# Reading a Helical Minibinder on Thioredoxin-1, Swap by Swap

The target is Thioredoxin-1 from Unclassified Archaea.

Target sequence: MAIVEVTSADWEKEVLKSSLSVLVDFHSPYCPPCFIMEKILVNIAENYSERVKFVRVDIDKEEEIAERYDILSVPTIAFFISGELIQGFTGVIHEKSLVKNIDAILGRV

Starting binder sequence: GDDDMAAYFDAVMDEMFAGADDDDDDLMREFRDDLEAMFEKLMESDMSPEEKMRKLREMLEEAKEMAQFLRRMLN

Folding the sequences together gives this model.
Amino acid sequence: MAIVEVTSADWEKEVLKSSLSVLVDFHSPYCPPCFIMEKILVNIAENYSERVKFVRVDIDKEEEIAERYDILSVPTIAFFISGELIQGFTGVIHEKSLVKNIDAILGRV
Amino acid sequence: GDDDMAAYFDAVMDEMFAGADDDDDDLMREFRDDLEAMFEKLMESDMSPEEKMRKLREMLEEAKEMAQFLRRMLN
Repeated sequence: MAIVEVTSADWEKEVLKSSLSVLVDFHSPYCPPCFIMEKILVNIAENYSERVKFVRVDIDKEEEIAERYDILSVPTIAFFISGELIQGFTGVIHEKSLVKNIDAILGRV
Repeated sequence: GDDDMAAYFDAVMDEMFAGADDDDDDLMREFRDDLEAMFEKLMESDMSPEEKMRKLREMLEEAKEMAQFLRRMLN
């Protein structure tokens, strides 16, 4: 299952005004670690389908979004709740660590 | 030039994936395919040859680290 690409045109609708929490995978087209991160996200996405929307943003195409949130390297995972950036992680994060962090944010952030 | 970048890419890919066929390697094969697609996209881009070579070197250094990571996951 592929994670949905979000652009500047649908950023507000898909991320800022989402009724679910949103996990954003900031990536770029020439990024081998981004491949690994995407595979990890796909593996866990089904477990969170009712609580978390998973999306991707290409920072080479969506420069305004990258500048707004100061995304300086990829992959970067950013967790949004009610349109607010709650926490970010740079680099590849192992699946178990990612699940632990998502659960913490959803439970007792 | 493009010929030099392709030769460099091929050499690094051969070294990086030496012996990968004998692993349970669906993910490793997908990674190899993704790197090849990245290379094709890079070569088709409007970047200058110098910027393409810089991107290629950076990409391949990161790829080497990720290949090691994937092999640990598969073993």

Every structure and every effect described here is computed: a prediction model's scoring of the interface, not a laboratory measurement, decides whether a swap counts as better or worse.

## The G19 loop and the contact face of helix 3

The first candidate changed one binder residue of the starting design, which served as the first parent: G19->D, in a loop. It was predicted to leave the stability of the complex essentially unchanged, so the parent stayed. Neither the glycine nor the aspartate held a steady contact with the target. The likely reason is simple: a new negative charge has little to act on when no target residue is close by.

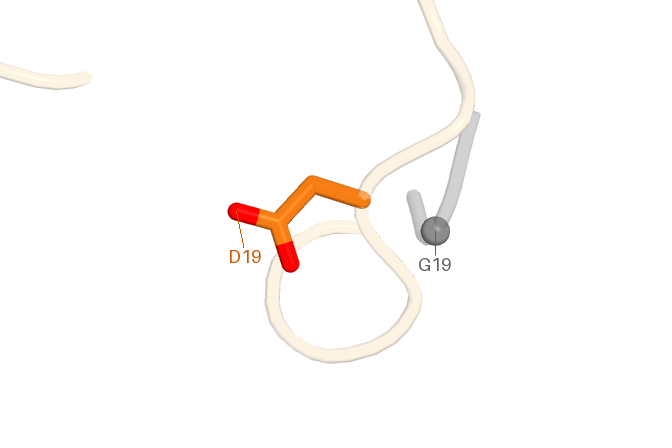
Close-up of the binder swap G19->D, with the old side chain in gray and the new one in orange; no target residue, which would be blue, is close enough to be drawn. Here and below, any dashes link polar atoms that lie close in one sampled model; some don't hold up in repeat predictions, and the text doesn't count them.

The next candidate made four swaps on helix 3 of the binder: L27->W, M38->Q, K41->W and L42->F. Together they were predicted to destabilize the complex severely, and the parent was kept. In the parent, L27 lay against target F35 and K39, M38 against target Y30, C31 and P32, K41 against target P29 and Y30, and L42 against target Y30. The model gave no trustworthy placement for the new side chains. One plausible contributor is bulk, since three of the four swaps brought in large aromatic rings, but the set does not show which swap did the harm.

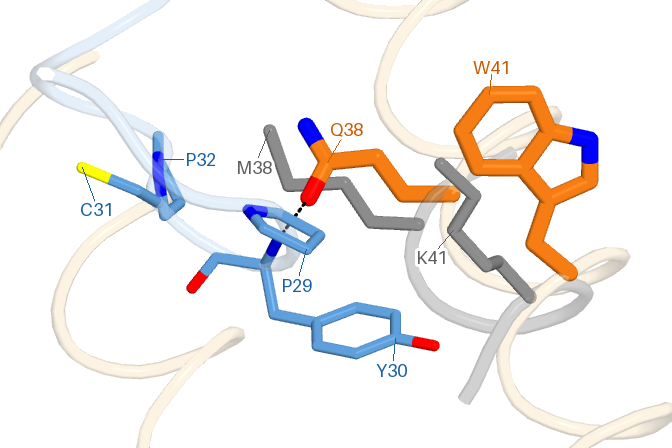
Close-up of the binder swaps M38->Q and K41->W near target P29, Y30, C31 and P32.

## Helix 4 beside P32 and the I36–H94 edge

On helix 4 of the binder, a single swap came next: A63->K. It was expected to reduce affinity sharply, and the parent remained in place. A63 is a small residue that sat against target P32. Lysine is much longer and carries a positive charge, so it probably could not fit where alanine had been. The new pose was too uncertain to show where the lysine went.

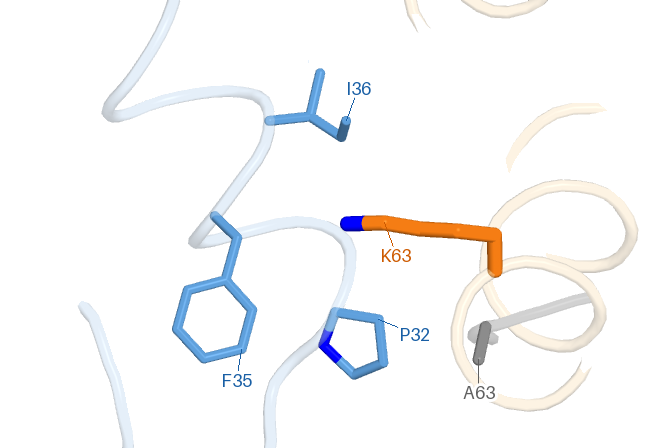
Close-up of the binder swap A63->K near target P32, F35 and I36.

Further along the same helix, the next candidate tested F69->Q. Its predicted stability was about level with the parent's, so nothing was carried forward. The phenylalanine had touched target I36 and H94, while the glutamine kept no steady contact. Nearby, binder L27 and F31 picked up target I36, L27 and E30 let go of target F35, E30 gained a packing contact with target K39, and M38 lost target C31. These small shifts may have offset the lost ring, which would suggest that this edge matters less than the center.

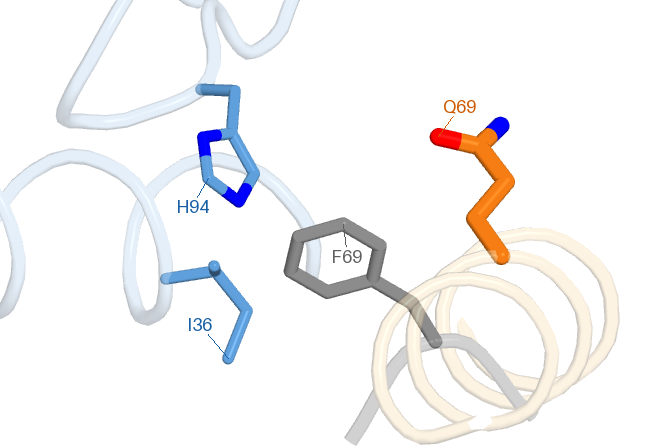
Close-up of the binder swap F69->Q near target I36 and H94.

## F31 and E62 around the proline pair

Back on helix 3, the next candidate carried F31->M alone. It was predicted to destabilize the complex severely, and the parent was retained. F31 had rested its aromatic ring on target P32 and F35. Methionine is also hydrophobic, but it is flexible and has no ring, so the loss hints that the flat, rigid shape counts here as well as the greasiness. The model could not place the methionine reliably.

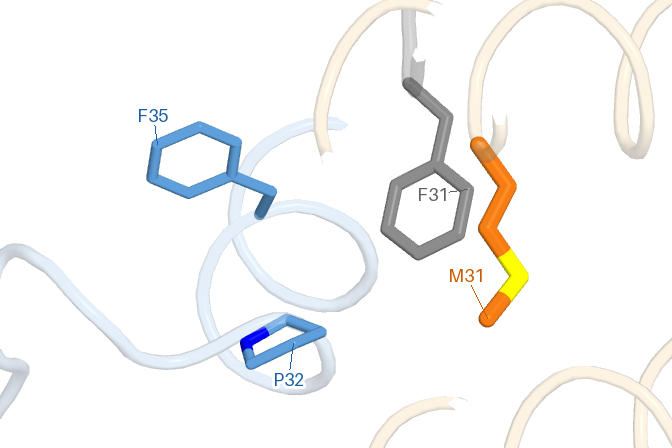
Close-up of the binder swap F31->M near target P32 and F35.

Four swaps were then combined: F31->E and L42->S on helix 3, S45->N in the loop after it, and E62->I on helix 4. The combination was expected to reduce affinity drastically, leaving the parent unchanged. Before the swaps, F31 covered target P32 and F35, L42 covered target Y30, S45 made only a faint contact with target Y30, and E62 lay along target P32 and P33. Afterwards none of these positions had a dependable pose. Putting a charge at 31 and a small polar group at 42 probably weakened a greasy surface, though the four effects cannot be separated.

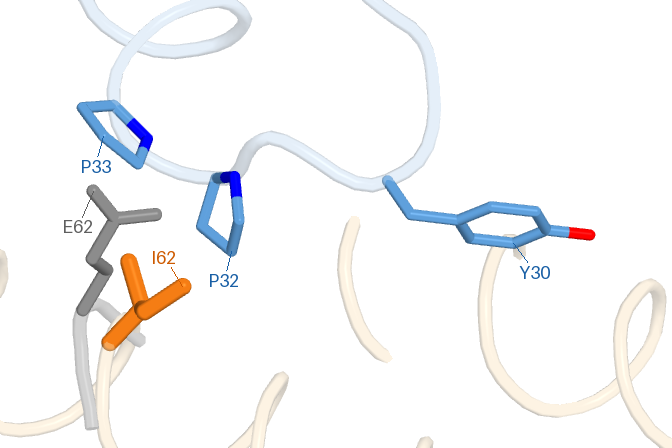
Close-up of the binder swap E62->I near target Y30, P32 and P33.

The next candidate isolated position 62 with E62->G. It, too, was predicted to destabilize the complex by a large margin, and the parent stood. The glutamate side chain had lain along target P32 and P33, and glycine has no side chain to replace it. Glycine also tends to loosen helices, so the damage may come from lost contact, a less stable helix, or both. No confident placement was available to decide between them.

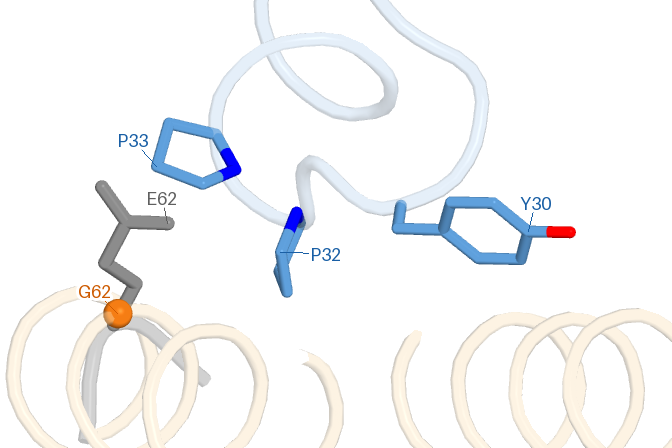
Close-up of the binder swap E62->G near target Y30, P32 and P33.

## Position 34 beside F35

Helix 3 was changed once more, at a single position: D34->A. This candidate was predicted to stabilize the complex, and it became the new parent. Both the aspartate and the alanine touched target F35, so the contact survived while the negative charge disappeared. A small, uncharged side chain is likely a better neighbor for an aromatic ring. In addition, binder M59 on helix 4 gained a contact with target Y30.

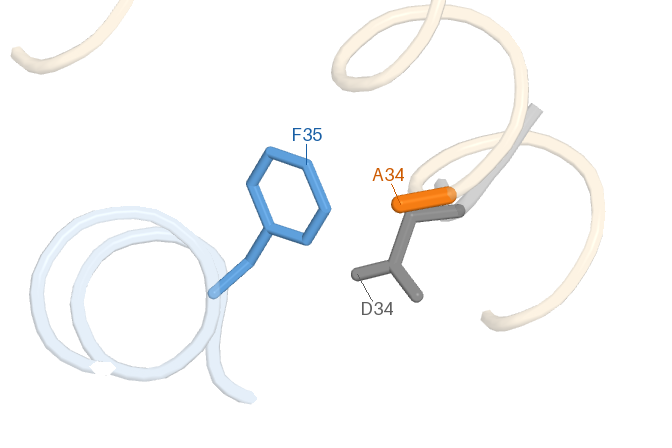
Close-up of the binder swap D34->A near target F35.

## The methionines and their neighbors around Y30

Working from the parent with A34, the next candidate combined M47->I in the loop between helices 3 and 4 with M59->I, E62->Y and M66->I on helix 4. It was predicted to destabilize the complex strongly, and the parent was kept. Binder residue 47 lost its contact with target Y30. The other three kept their partners: target Y30 and P32 for 59, P32 and P33 for 62, and P32, P33 and I36 for 66. One lost contact seems too little to account for so large a drop, and the contact pattern does not explain the rest.

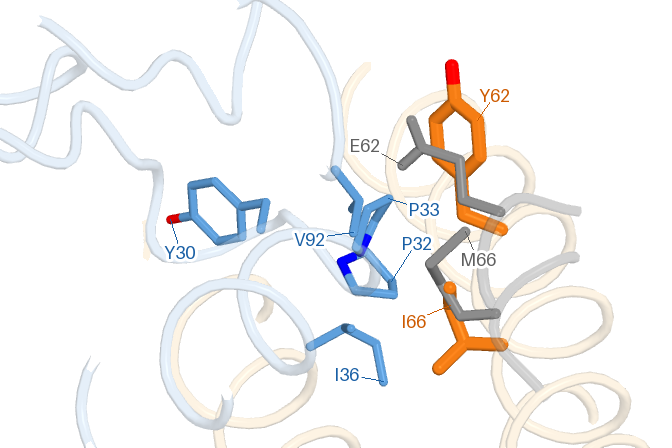
Close-up of the binder swaps M66->I and E62->Y near target Y30, P32, P33, I36 and V92.

Another four-part candidate followed, with L27->M, M38->V and K41->R on helix 3 and M59->S on helix 4. Its expected affinity fell far below the parent's, so it was set aside. Binder residue 27 moved from target F35 and K39 to I36, and residue 38 gave up C31 while reaching F35. R41 kept target P29 and Y30. S59 hydrogen-bonded to the backbone of target Y30 but kept only P32 as a packing partner. Elsewhere F31 lost target F35, E62 lost P32, and M66 traded I36 for V92, while M73 gained H94. A shorter, less greasy surface may be part of the cause, and the new hydrogen bond evidently did not compensate.

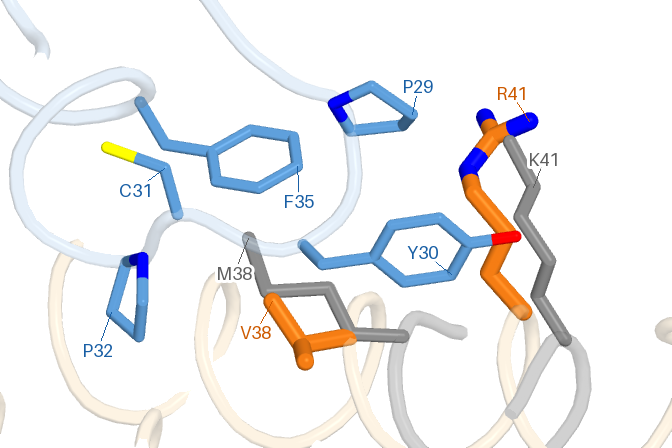
Close-up of the binder swaps M38->V and K41->R near target P29, Y30, C31, P32 and F35.

The following candidate joined L27->W, F31->I and L42->Y on helix 3 with M47->I in the loop. It was predicted to destabilize the complex severely, and the parent did not change. In that parent, L27 met target F35 and K39, F31 met P32, F35 and I36, and both L42 and M47 met Y30. The swaps removed an aromatic ring at 31 and added rings at 27 and 42, which likely disturbed the fit between the surfaces. With no reliable pose, the blame cannot be divided.

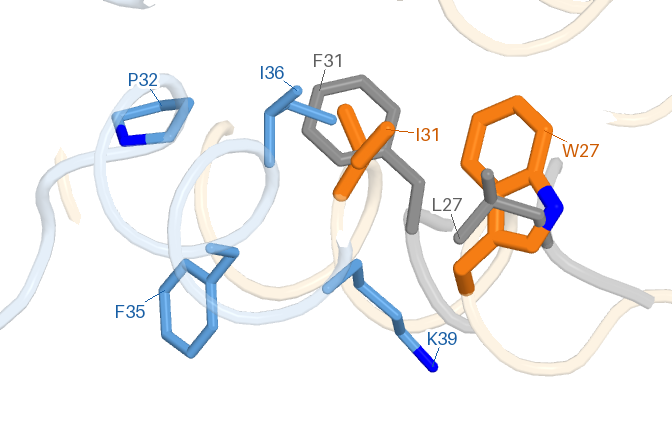
Close-up of the binder swaps L27->W and F31->I near target P32, F35, I36 and K39.

## Helix 1 and the H94 edge

Attention moved to helix 1 of the binder with D10->N. The prediction was neutral, and the parent held its place. Neither side chain made a steady contact with the target. Removing a negative charge this far from the interface would be expected to matter little.

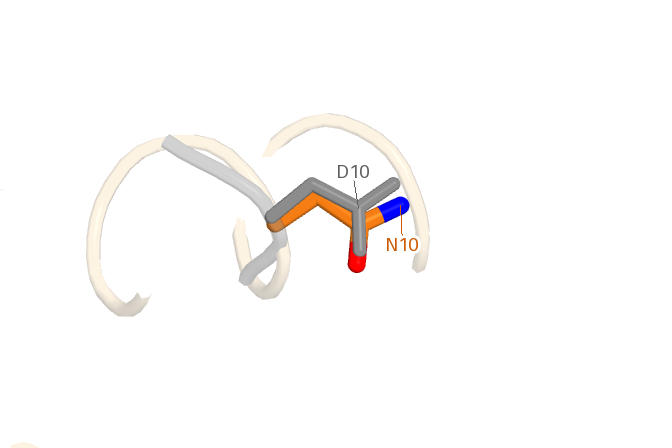
Close-up of the binder swap D10->N, with no target residue close enough to be drawn.

Position 69 on helix 4 was then revisited with F69->Y. Again the complex was predicted to be about as stable as before, and the parent was kept. The phenylalanine touched target I36 and V92. The tyrosine kept both and added packing and a hydrogen bond to H94. That extra polar contact brought no visible gain, perhaps because this position sits at a tolerant edge, as the earlier glutamine also suggested.

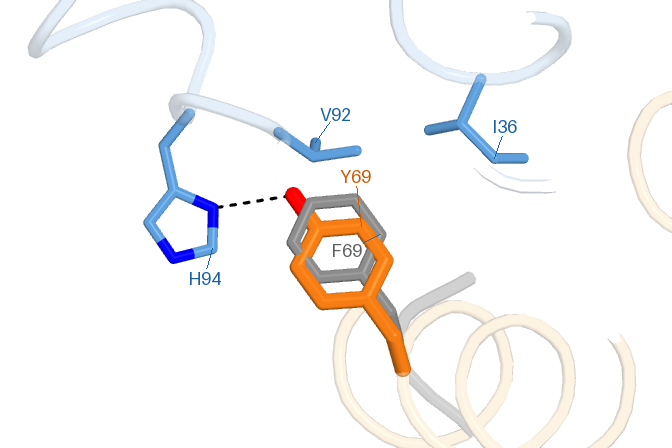
Close-up of the binder swap F69->Y near target I36, V92 and H94.

## Both helices along the P29–I36 stretch

The next candidate put F31->L, M38->W and K41->E on helix 3 together with L70->V on helix 4. It was expected to reduce affinity drastically, and the parent remained. F31 had covered target P32, F35 and I36; M38 had covered Y30, C31 and P32; K41 had covered P29 and Y30; and L70 had covered I36. The set removed one ring, added a bulky one and reversed a charge, any of which could plausibly hurt. The new pose was not dependable enough to tell them apart.

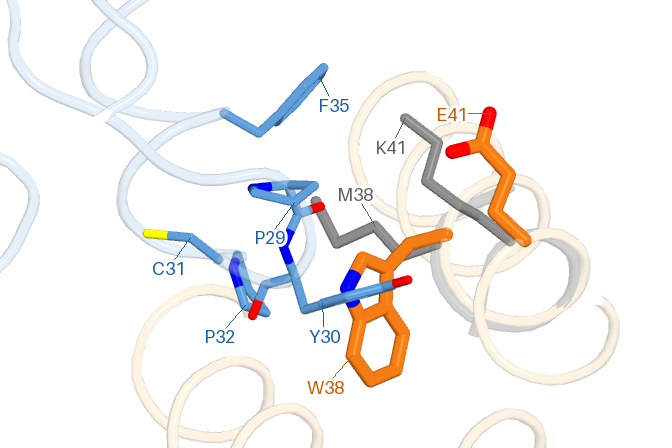
Close-up of the binder swaps K41->E and M38->W, laid onto the earlier design's pose, near target P29, Y30, C31, P32 and F35.

A quieter set came next: D26->Q and L35->I on helix 3, with K55->Q and A63->G on helix 4. It was predicted to stabilize the complex, and all four swaps were carried into the new parent. Residue 26 had no steady target contact before or after. I35 kept target P32, and Q55 kept Y30. G63 made only a marginal contact with P32, E62 let go of P32 but kept P33, and M66 gained V92. The changes were modest in size and preserved most of the surface, which may be why they were tolerated, but the contacts do not show which swap brought the gain.

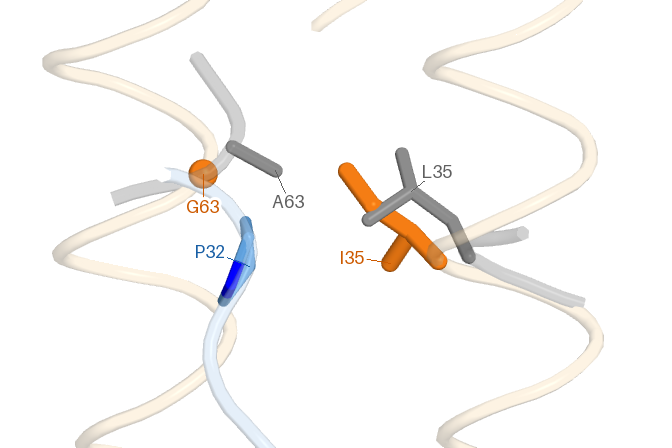
Close-up of the binder swaps L35->I and A63->G near target P32.

With that parent in place, M38->E was tried alone on helix 3. It was predicted to destabilize the complex severely, and the parent was retained. M38 had packed against target Y30, C31 and P32. The glutamate kept only Y30, though it also hydrogen-bonded to that residue's backbone. Binder E30 lost target F35 and I35 lost P32, while E62 regained P32. A charged group is probably a poor substitute for a greasy one in this spot, even with a hydrogen bond in return.

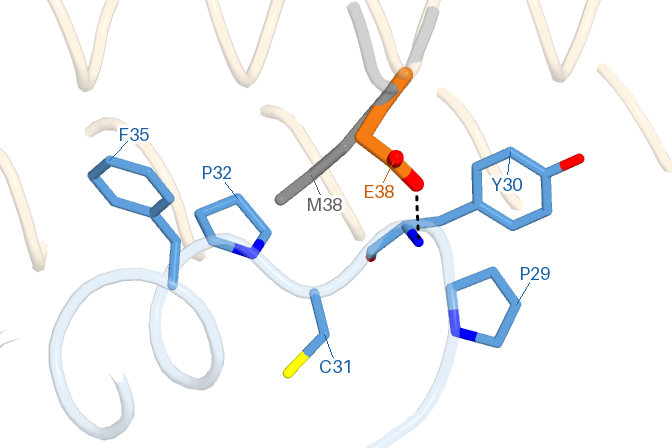
Close-up of the binder swap M38->E near target P29, Y30, C31, P32 and F35.

Position 38 changed again in a candidate that paired M38->W on helix 3 with Q55->G, M59->F and E62->K on helix 4. Its expected affinity was much lower than the parent's, which therefore stayed. The parent's M38 reached target Y30, C31 and P32; Q55 reached Y30; M59 reached Y30 and P32; and E62 reached P33. Two larger aromatic side chains may have crowded the surface, but no confident pose was available to confirm this.

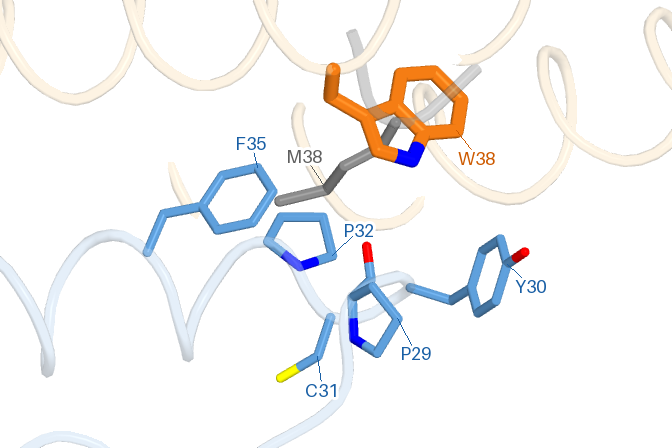
Close-up of the binder swap M38->W near target P29, Y30, C31, P32 and F35.

The next candidate combined L27->Y, K41->R and L42->F on helix 3 with L70->E on helix 4. It was predicted to destabilize the complex strongly, and the parent was kept. Y27 exchanged target K39 for I36. R41 hydrogen-bonded to the backbone of target P29 but lost its packing on P29 and Y30, while F42 held on to Y30. E70 still touched I36 and added packing and a hydrogen bond to H94. Elsewhere, M47 and Q55 lost Y30, and E30 lost F35. The thinner cover over Y30 is a likely contributor.

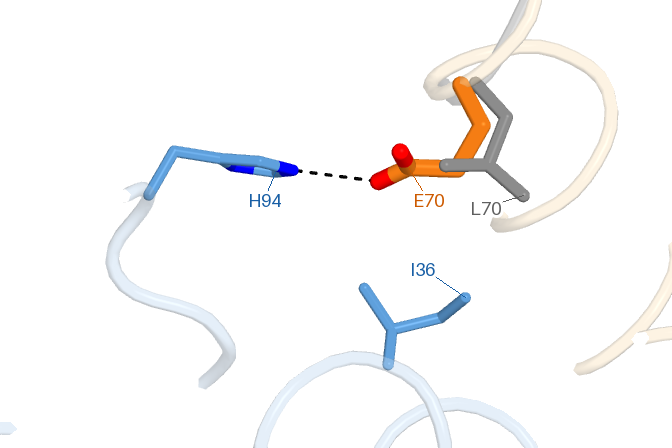
Close-up of the binder swap L70->E near target I36 and H94.

One more combination placed A34->L and L42->M on helix 3 alongside E62->L and M66->Q on helix 4. It was expected to reduce affinity severely, so the parent stood. A34 had touched target F35, L42 had touched Y30, E62 had touched P33, and M66 had touched P33, I36 and V92. Replacing M66 with a polar side chain probably weakened a greasy contact, but the pose was unreliable and the swaps were never separated.

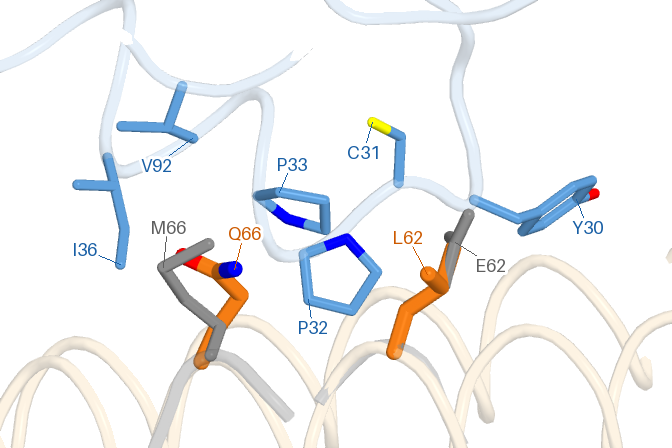
Close-up of the binder swaps M66->Q and E62->L near target Y30, C31, P32, P33, I36 and V92.

The overall best design is therefore the parent that carries D34->A together with D26->Q, L35->I, K55->Q and A63->G. It is predicted to be far more stable in complex with the target than the starting design.

Final binder sequence: GDDDMAAYFDAVMDEMFAGADDDDDQLMREFRDAIEAMFEKLMESDMSPEEKMRQLREMLEEGKEMAQFLRRMLN

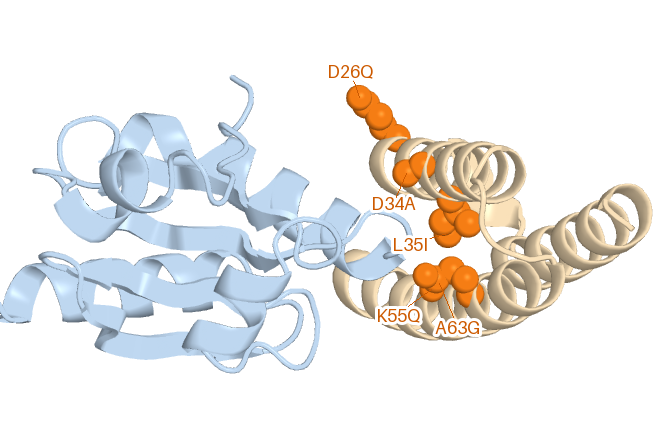
The whole final complex, with the target in pale blue, the binder in pale orange and the side chains that differ from the start shown as orange spheres.

## What this target wants from a binder

The predictions favor a mostly greasy surface, built from binder helices 3 and 4, over target P29 to I36. The clearest evidence comes from positions changed alone. Binder 31 favors phenylalanine against P32, F35 and I36, since even methionine was costly. Binder 38 favors methionine against Y30, C31 and P32; glutamate failed alone, and every other replacement sat in a losing set. Binder 34 favors a small, uncharged alanine beside F35 over aspartate. Binder 63 needs to stay small near P32: lysine failed alone, while glycine was accepted within an improving set. Binder 62 favors glutamate along the prolines. Glycine failed there alone and all other replacements lost in company, though the contacts do not reveal why the acid suits.

Other positions call for more caution. L27, K41, L42, M47, M59, M66 and L70 were changed only in combinations that lost, so keeping them is the safer reading rather than a proven need. E30 was never changed, and its predicted salt bridge with target K39 is worth preserving. Position 69, near I36, V92 and H94, tolerated both glutamine and tyrosine, and the contact-free positions 10 and 19 also accepted change.

What the predictions advise against is placing charge or extra bulk in the greasy center, or counting on a new hydrogen bond to repay lost packing. Small swaps that leave the central contacts in place look like the more promising route.